# Side-chain swaps in a nanobody against YqaH

The target, the small Bacillota protein YqaH (possibly just one domain of it): MNTNHFLKADVPIAKRKIESAEELSIMLSEALRDGDYEEAISLAGSIKVLTEDISRLANKGRLYETALKMQQQGINLTVVSRCIG

The starting binder, a nanobody: QVQLVESVGGLVQPGDSLRLSCAASGPGADKYYMAWFRQVPGKEREFVSHITLSGRAQYADSVEGRFTISRDSAKRTVYLQMNTLAPEDTAAYYCAAISDNYYLSRYADDYDSWGQGTLVTVSS

A model of the two together, with the target as the first chain:
């Protein structure tokens, strides 16, 4: 599992969500095979929520990496934020 | 917000059986995936079992073969049948759900709806 794009503090929660989504995907395949279409719809919805959450955590980590690179180049993110707002 | 109420636990002897129930009420109660966790004082809540809407179940390795989770959708109730109880099973037992997102997890931190907990004591 590639976790390099998450904040260190977020890695445990991101891993839990990824593992849950993988488990639900197996259950979705089984539900479809069994003709349990109402459960399959519910599982698909749950997988969507989990993958959206994972995407948000990944974007947060990538944004932090970008901000860290800018700070290392001498760009003050606090001053820029005040000038914009 | 879904409300979860566990049955009364008990004091039992090693090798005994006990059945817990968890009744769900409130908005969407019939659509929640349900889980059981347990907690020994001073330890984190430990996953025991979870069940899908159609009755697909998974178990922690420590209870597989001894515990059975089931549901009665008409009563909005989930059950935990605990057989061959041992002193290591002594804990507060909690039922849980994820109220906003209707999914399952083996991790207590993902759950936001919890019962009050019920104590099961297996004498040593």
């Amino acid at each position: 599992m590639n976790t390099n794009h998450f904040l260190k503090a977020d890695v445990p929660i991101a891993k839990r969500k990824i593992e849950s989504a993988e488990e639900l995907s197996i259950m979705l395949s089984e539900a479809l095979r069994d003709g349990d279409y109402e459960e399959a719809i519910s599982l698909a919805g749950s997988i969507k929520v989990l993958t959206e959450d994972i995407s948000r955590l990944a974007n947060k980590g990538r944004l932090y990496e970008t901000a860290l690179k800018m700070q290392q180049q001498g760009i003050n993110l606090t001053v820029v934020s005040r000038c914009i707002g | 917000q879904v409300q979860l109420v566990e049955s009364v636990g008990g004091l039992v002897q090693p090798g005994d059986s006990l059945r817990l129930s968890c009744a769900a009420s409130g908005p969407g109660a019939d659509k929640y995936y349900m889980a059981w966790f347990r907690q020994v004082p001073g330890k984190e809540r430990e996953f025991v079992s979870h069940i899908t809407l159609s009755g697909r179940a998974q178990y922690a390795d420590s209870v597989e073969g001894r515990f059975t989770i089931s549901r009665d959708s008409a009563k909005r109730t989930v059950y935990l049948q605990m057989n061959t109880l041992a002193p290591e099973d002594t804990a507060a037992y909690y039922c849980a759900a994820i109220s906003d997102n209707y999914y399952l997890s083996r991790y207590a931190d993902d759950y936001d709806s919890w019962g009050q907990g019920t104590l099961v004591t297996v004498s040593s």

The site lay almost entirely on helices. It included basic R16 and K17, acidic E19, E23, E30, D34 and E39, hydrophobic M27, V49 and L50, and the small polar S42 and S46. One more acid, D36, sat in a loop.

Nothing here was measured in a lab: all structures and binding effects were computed. Each trial made one or two swaps in the baseline, the best design up to that point. Residues are numbered straight along each chain, without an antibody numbering scheme, and CDR1, CDR2 and CDR3 are the nanobody's binding loops.

## Trial 1: Y33R

This swap replaced a tyrosine in the binder's CDR1 with arginine. The starting design had no reliable placement on the target, so Y33 had no known partners. With Y33R, predicted binding stayed about where it was. Trading the ring for a positive charge left the placement uncertain, and the baseline stood.

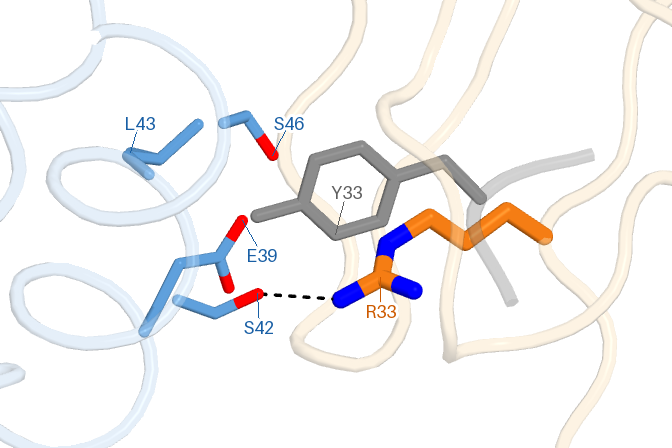
Y33R near target E39, S42, L43 and S46, with the old side chain in gray, the new one in orange and target residues in blue. These views use one predicted model apiece and draw its polar contacts as dashes; the text counts only contacts that most of the models share.

## Trial 2: R106Y and Y107W

Two CDR3 residues changed together, arginine to tyrosine and tyrosine to the larger tryptophan. Neither original had contacts that could be trusted. The change was roughly neutral for predicted binding. The extra aromatic surface brought no clear docking arrangement, and neither swap was kept.

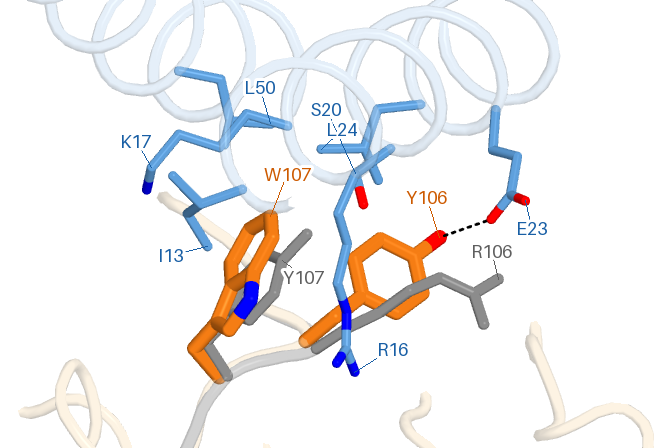
R106Y and Y107W near target R16, K17, S20 and E23, with the old binder laid onto the new pose.

## Trial 3: Y103T

Y103 in CDR3, also without assignable partners, became a small, branched threonine. This swap left modelled binding essentially as it was and was not adopted. With the binder still unplaced, the tie said little about what the ring might do in a formed interface.

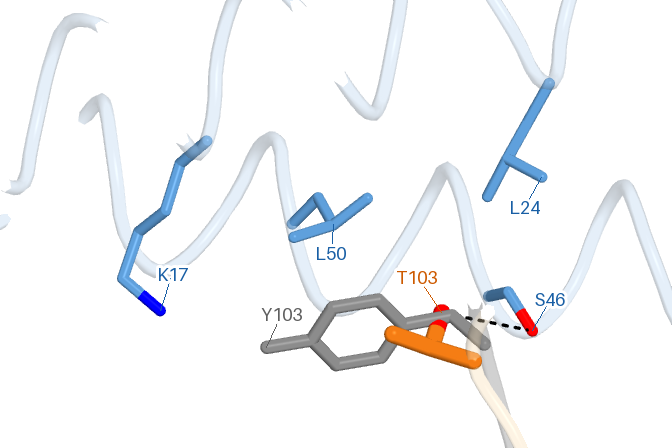
Y103T near target K17, L24, S46 and L50.

## Trial 4: L53Y

A tyrosine replaced L53 in CDR2, a leucine with no established contacts. The complex was predicted to hold about as well as before. Y53 did rest against the target's E39, but that contact apparently added too little to matter, and the leucine stayed.

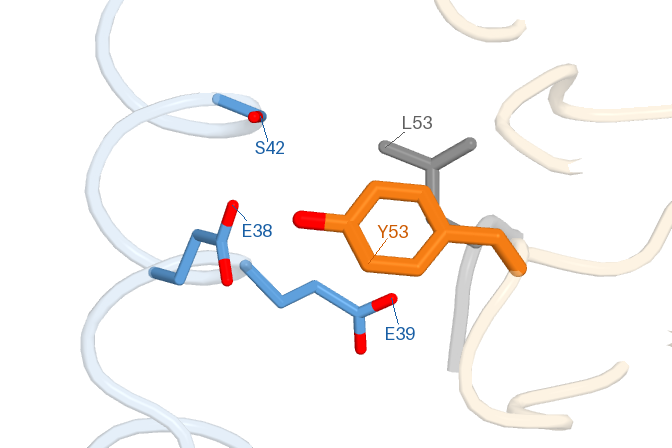
L53Y near target E38, E39 and S42.

## Trial 5: R56Q and D109A

These swaps removed a positive charge from CDR2 and a negative one from CDR3, both at positions with unknown partners. Carrying the pair, the binder fell below the baseline in predicted binding. Its placement remained unresolved, so contacts could not explain the drop, and this trial could not pin it on either swap. Both were discarded.

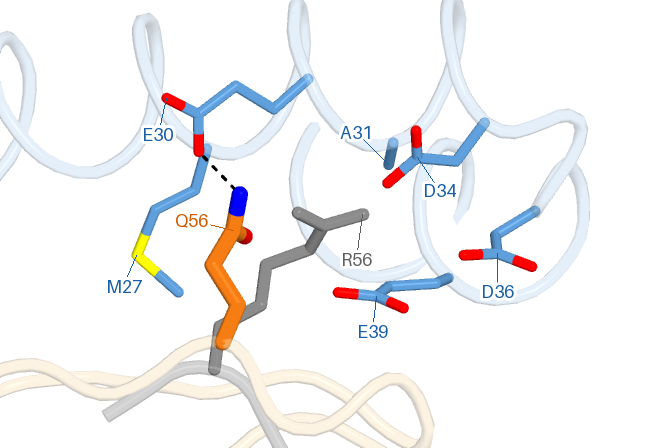
R56Q near target M27, E30, D34, D36 and E39.

## Trial 6: D110A

Alanine replaced D110, another CDR3 aspartate with no dependable contacts. Computed binding hardly moved. Removing this acid did not settle the binder onto the target, and the starting design remained the baseline.

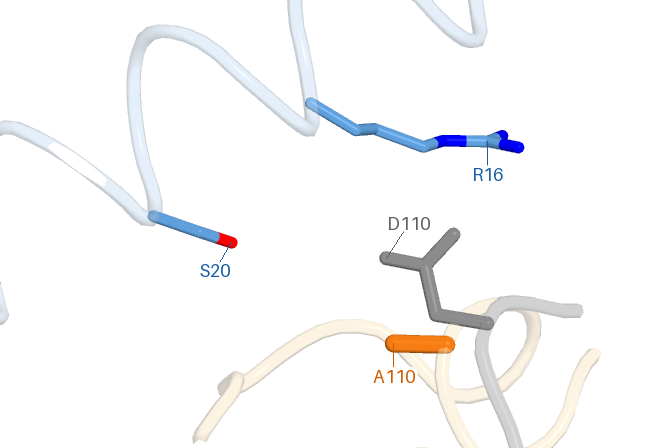
D110A near target R16 and S20.

## Trial 7: Y33F

This swap kept the ring of Y33 in CDR1 and removed its hydroxyl, whose partners, if any, were unknown. The Y33F change made no real difference to predicted binding. As with arginine here, there was no trustworthy complex in which to judge the side chain. Tyrosine was retained.

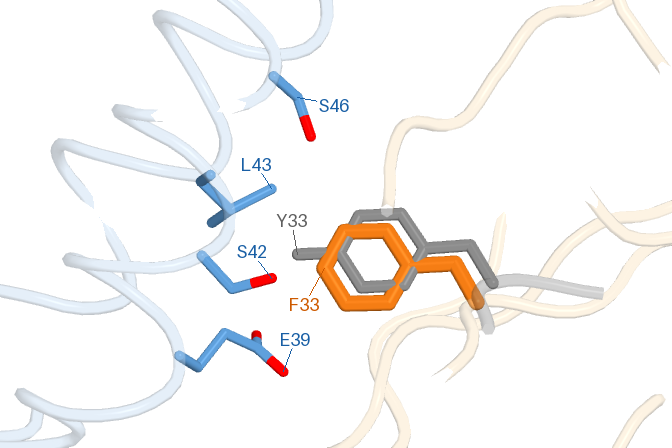
Y33F near target E39, S42, L43 and S46.

## Trial 8: L53V and Q58R

In CDR2, L53 shrank to valine and neutral Q58 became arginine. Neither had defined contacts beforehand. Together, the swaps strengthened predicted binding, and this design became the baseline.

The binder now had a credible pose. R58 formed salt bridges with the target's E23 and E30 and lay against M27, while V53 made no consistent contact. Arginine plausibly suited this spot, with a charged tip for the acids and a hydrocarbon stem for the methionine. Neither swap was tested alone, however, so the gain belonged to the pair.

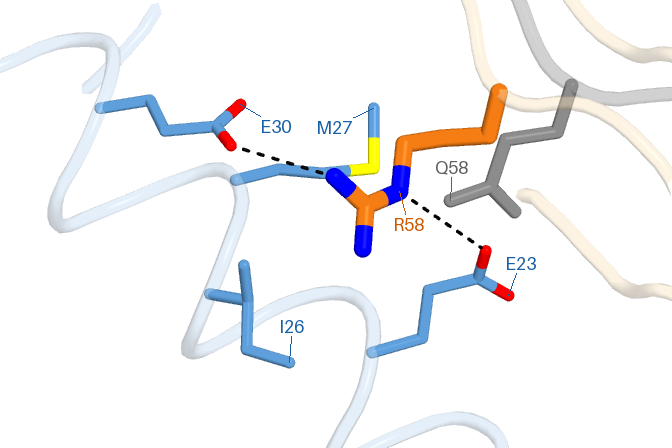
Q58R near target E23, I26, M27 and E30.

## Trial 9: R56N

Asparagine replaced R56 in CDR2. In the new baseline, this arginine made salt bridges with the target's E30, D34, D36 and E39, and also pressed against M27 and A31. Owing to R56N, the modelled complex weakened, and the pose became uncertain again. A short, neutral amide probably could not hold the acidic cluster as a long, positive side chain had. R56 stayed.

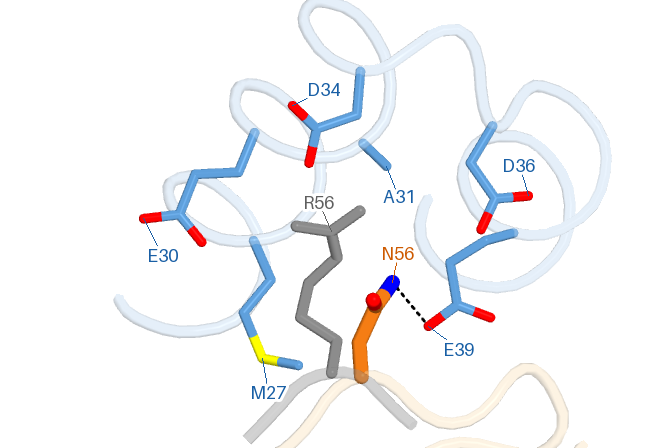
R56N near target M27, E30, A31, D34, D36 and E39.

## Trial 10: D100V

D100 in CDR3, which had no persistent contact with the target, became valine. Carrying D100V, the binder was greatly improved in predicted binding and took over as the baseline.

V100 only grazed the target's S42 and S46. Elsewhere, the binder's Y103 gained packing against V49, while R56 stopped packing against E39 but kept that salt bridge. These modest changes did not fully explain so large a gain. Perhaps removing an unpaired negative charge near an acid-rich surface helped, or valine favored a better CDR3 shape.

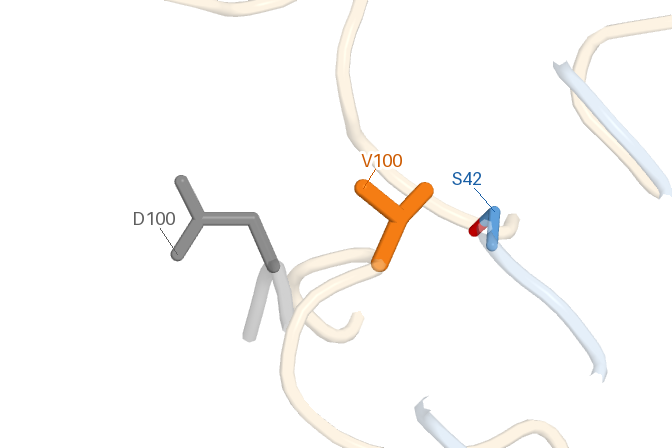
D100V near target S42.

## Trial 11: S54N

S54 in CDR2 sat against the target's E39, hydrogen bonding to it through both side chain and backbone. With asparagine in its place, predicted binding went down. N54 still touched and hydrogen bonded to E39, but the backbone bond was gone. The larger side chain may have kept the loop from approaching as closely, and serine was kept.

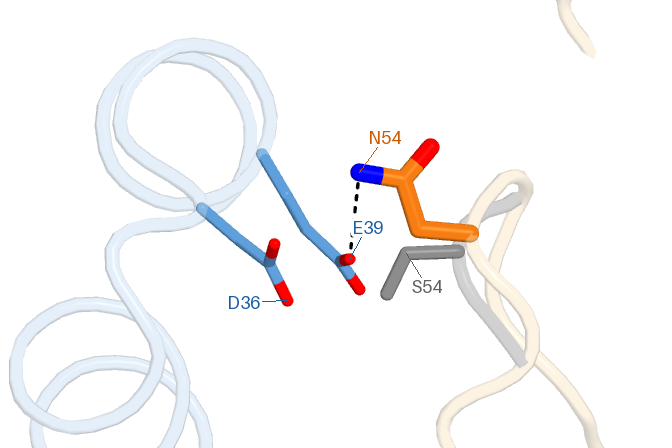
S54N near target D36 and E39.

## Trial 12: R56Q

This time glutamine replaced R56 with no accompanying swap. The arginine had been forming salt bridges with the target's D34, D36 and E39 and lying against E30, A31 and D34. The R56Q change hurt predicted binding badly and was dropped.

Q56 was left touching only M27. Glutamine is longer than asparagine but equally uncharged, so the two results together suggested that this position needed a positive charge with enough reach to meet the acids.

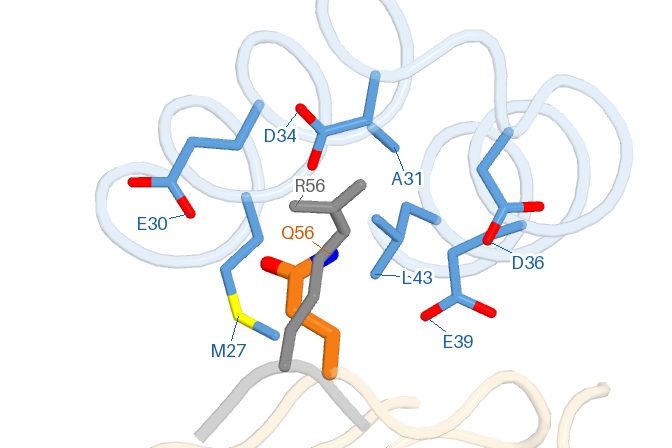
R56Q near target M27, E30, D34, D36 and E39.

## Trial 13: Y103D

Aspartate replaced Y103 in CDR3, which by now hydrogen bonded to the target's K17 and lay across S46, V49 and L50. This swap sharply weakened computed binding, so the baseline held.

Of those partners, D103 kept only L50. The binder picked up contacts elsewhere, Y33 with target L43, L104 with M27 and D110 with R16, but they did not compensate. A small, charged group was probably a poor cover for a largely hydrophobic patch. The earlier tie with threonine had come before there was a defined interface to lose.

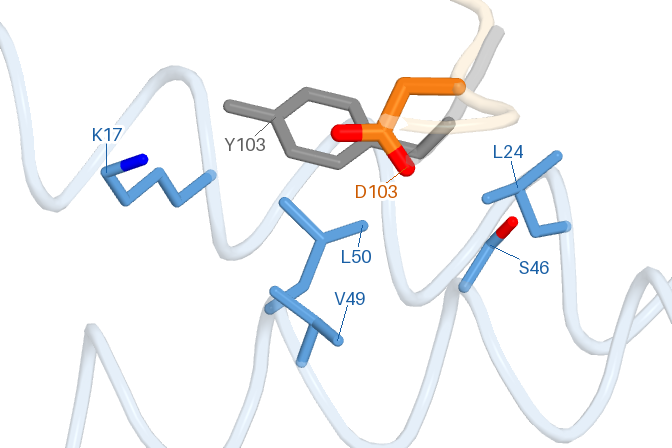
Y103D near target K17, S46, V49 and L50.

## Trial 14: T52P and S105M

T52 in CDR2, which touched and hydrogen bonded to the target's E39, became proline. S105 in CDR3, which just brushed S20, became methionine. With both swaps, the predicted complex weakened greatly, and neither was carried forward.

The binder shifted on the target. P52 had only glancing contact with M27 and E39, while M105 settled against L24 and M27. Binder Y103 gained a backbone hydrogen bond to S20, and L104 met R16 and K17. However, Y33 lost its hydrogen bond to S42, and S54 lost its packing and backbone bond with E39. Proline cannot donate a hydrogen bond, and methionine's bulk could have displaced CDR3, so either or both may have been responsible.

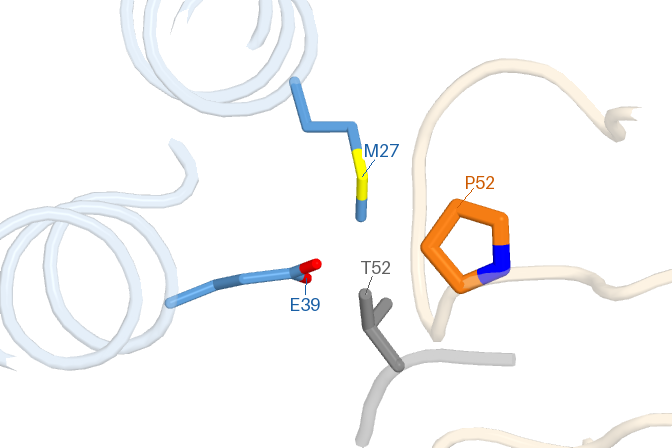
T52P near target M27 and E39.

## Trial 15: Y107S

Y107 in CDR3 leaned on the target's R16 and hydrogen bonded to E19. Carrying serine there, the binder was severely impaired in predicted binding, and the swap was rejected.

S107 had no lasting contact with the target, although the binder's L104 gained contacts with S20, L24 and M27. Serine offered a hydroxyl, but it apparently lacked both the reach to deliver it to E19 and the surface to cover R16.

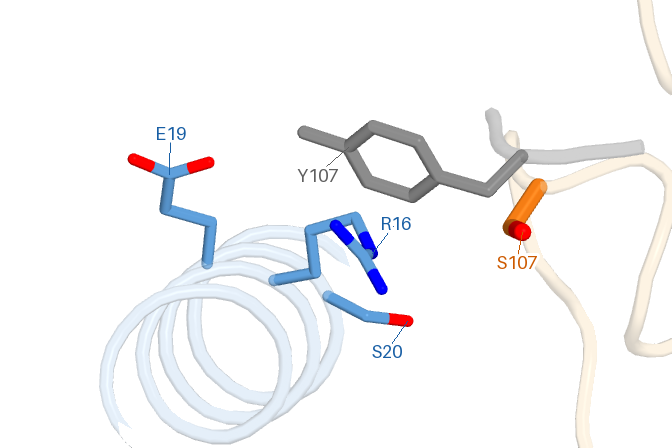
Y107S near target R16, E19 and S20.

## Trial 16: Y102R

Arginine replaced Y102 in CDR3, whose only contact was a backbone hydrogen bond to the target's S46. Predicted binding went up, and Y102R joined the baseline.

R102 made the same backbone bond and nothing new, so direct contacts did not account for the gain. A longer-range attraction to the site's acids was one possibility.

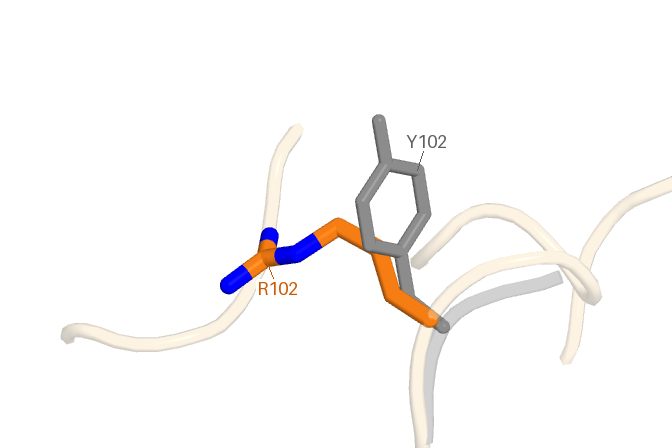
Y102R, with no target residue close enough to be drawn.

## Trial 17: Y107L

Leucine replaced Y107, which still rested on the target's R16 and hydrogen bonded to E19. The Y107L change cut modelled binding steeply, and tyrosine stayed.

L107 still lay against R16, but the E19 bond disappeared, as did the salt bridge from the binder's D109 to R16. New contacts from binder L104 to L24 and M27 did not make up for this. Serine had supplied a hydroxyl and leucine had supplied bulk, which suggested that the position needed both. The earlier tryptophan, tried in a pair on an unplaced binder, could not test that idea.

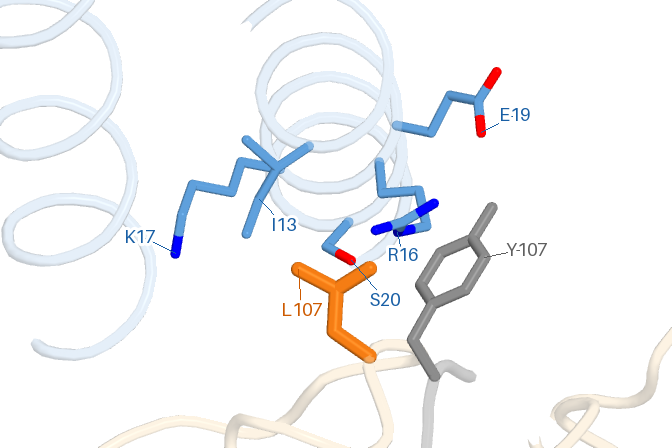
Y107L near target R16, K17, E19 and S20.

## Trial 18: Y103D

Aspartate was tried at position 103 again, now beside R102. As before, Y103 hydrogen bonded to the target's K17 and covered S46, V49 and L50. The swap greatly weakened predicted binding and was not kept.

This time D103 formed a salt bridge with K17, and it still touched L50. Binder L104 gained contact with L24 and D110 paired with R16, while Y33 lost its bond to S42. Even a well-matched charge seemed unable to replace the ring's broad packing.

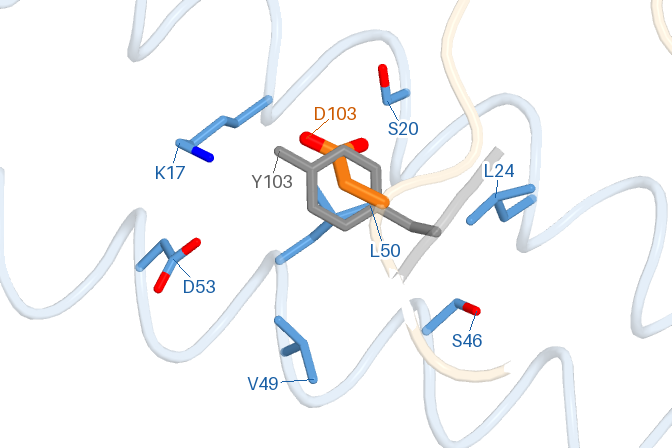
Y103D near target K17, S46, V49 and L50.

## Trial 19: S99P

Proline replaced S99, a CDR3 residue with no regular target contact. The complex was predicted to be about as stable as before. P99 also stayed clear of the target, and the loop apparently tolerated the stiffer backbone without benefiting. The baseline kept its serine.

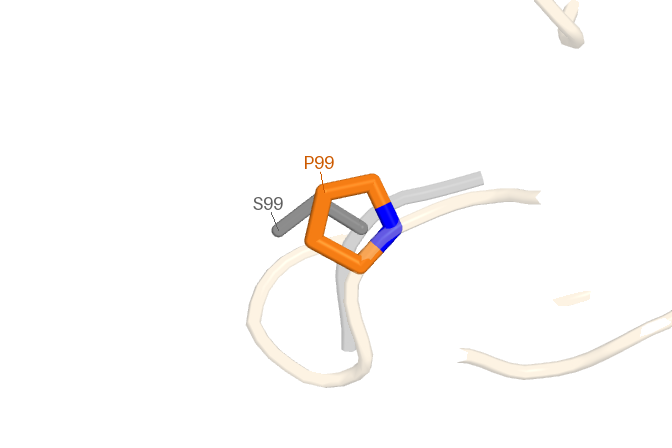
S99P, with no target residue near enough to be shown.

## The final design

The best design was the one from trial 16: QVQLVESVGGLVQPGDSLRLSCAASGPGADKYYMAWFRQVPGKEREFVSHITVSGRARYADSVEGRFTISRDSAKRTVYLQMNTLAPEDTAAYYCAAISVNRYLSRYADDYDSWGQGTLVTVSS

It carried L53V, Q58R, D100V and Y102R. It was predicted to bind far better than the starting nanobody, and its interface was modelled with confidence.

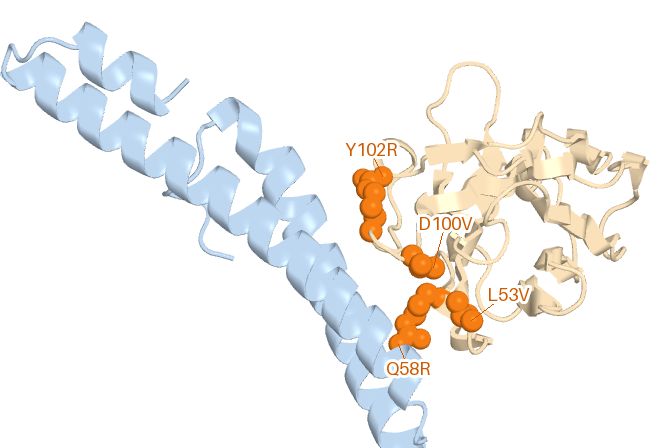
The whole final complex, with the target in pale blue, the binder in pale orange and the side chains that differ from the start as orange spheres.

## What YqaH wants from a binder

In CDR2, the predictions favored long, positive side chains facing the target's acids. Binder R56 bridged to D34, D36 and E39 while lying across M27, E30 and A31. R58, which arrived together with V53, paired with E30 and also rested on M27. The small hydroxyl side chains of T52 and S54 held E39, and in CDR1, Y33 hydrogen bonded to S42.

In CDR3, the predictions favored tyrosines that could both pack and hydrogen bond: Y103 on the target's S46, V49, L50 and K17, and Y107 on R16 and E19. Binder R106 paired with E23 and D109 with R16, though neither was tested alone. Valine was preferred to aspartate at binder position 100, and arginine to tyrosine at 102, for reasons the contacts left largely open.

The predictions argued against neutral amides at binder position 56, asparagine at 54, aspartate at 103, serine or leucine at 107, and T52P combined with S105M. Several of these variants gained contacts elsewhere and still lost predicted binding, so the designs that fared best kept the arginine in the acidic cluster and both CDR3 tyrosine anchors in place.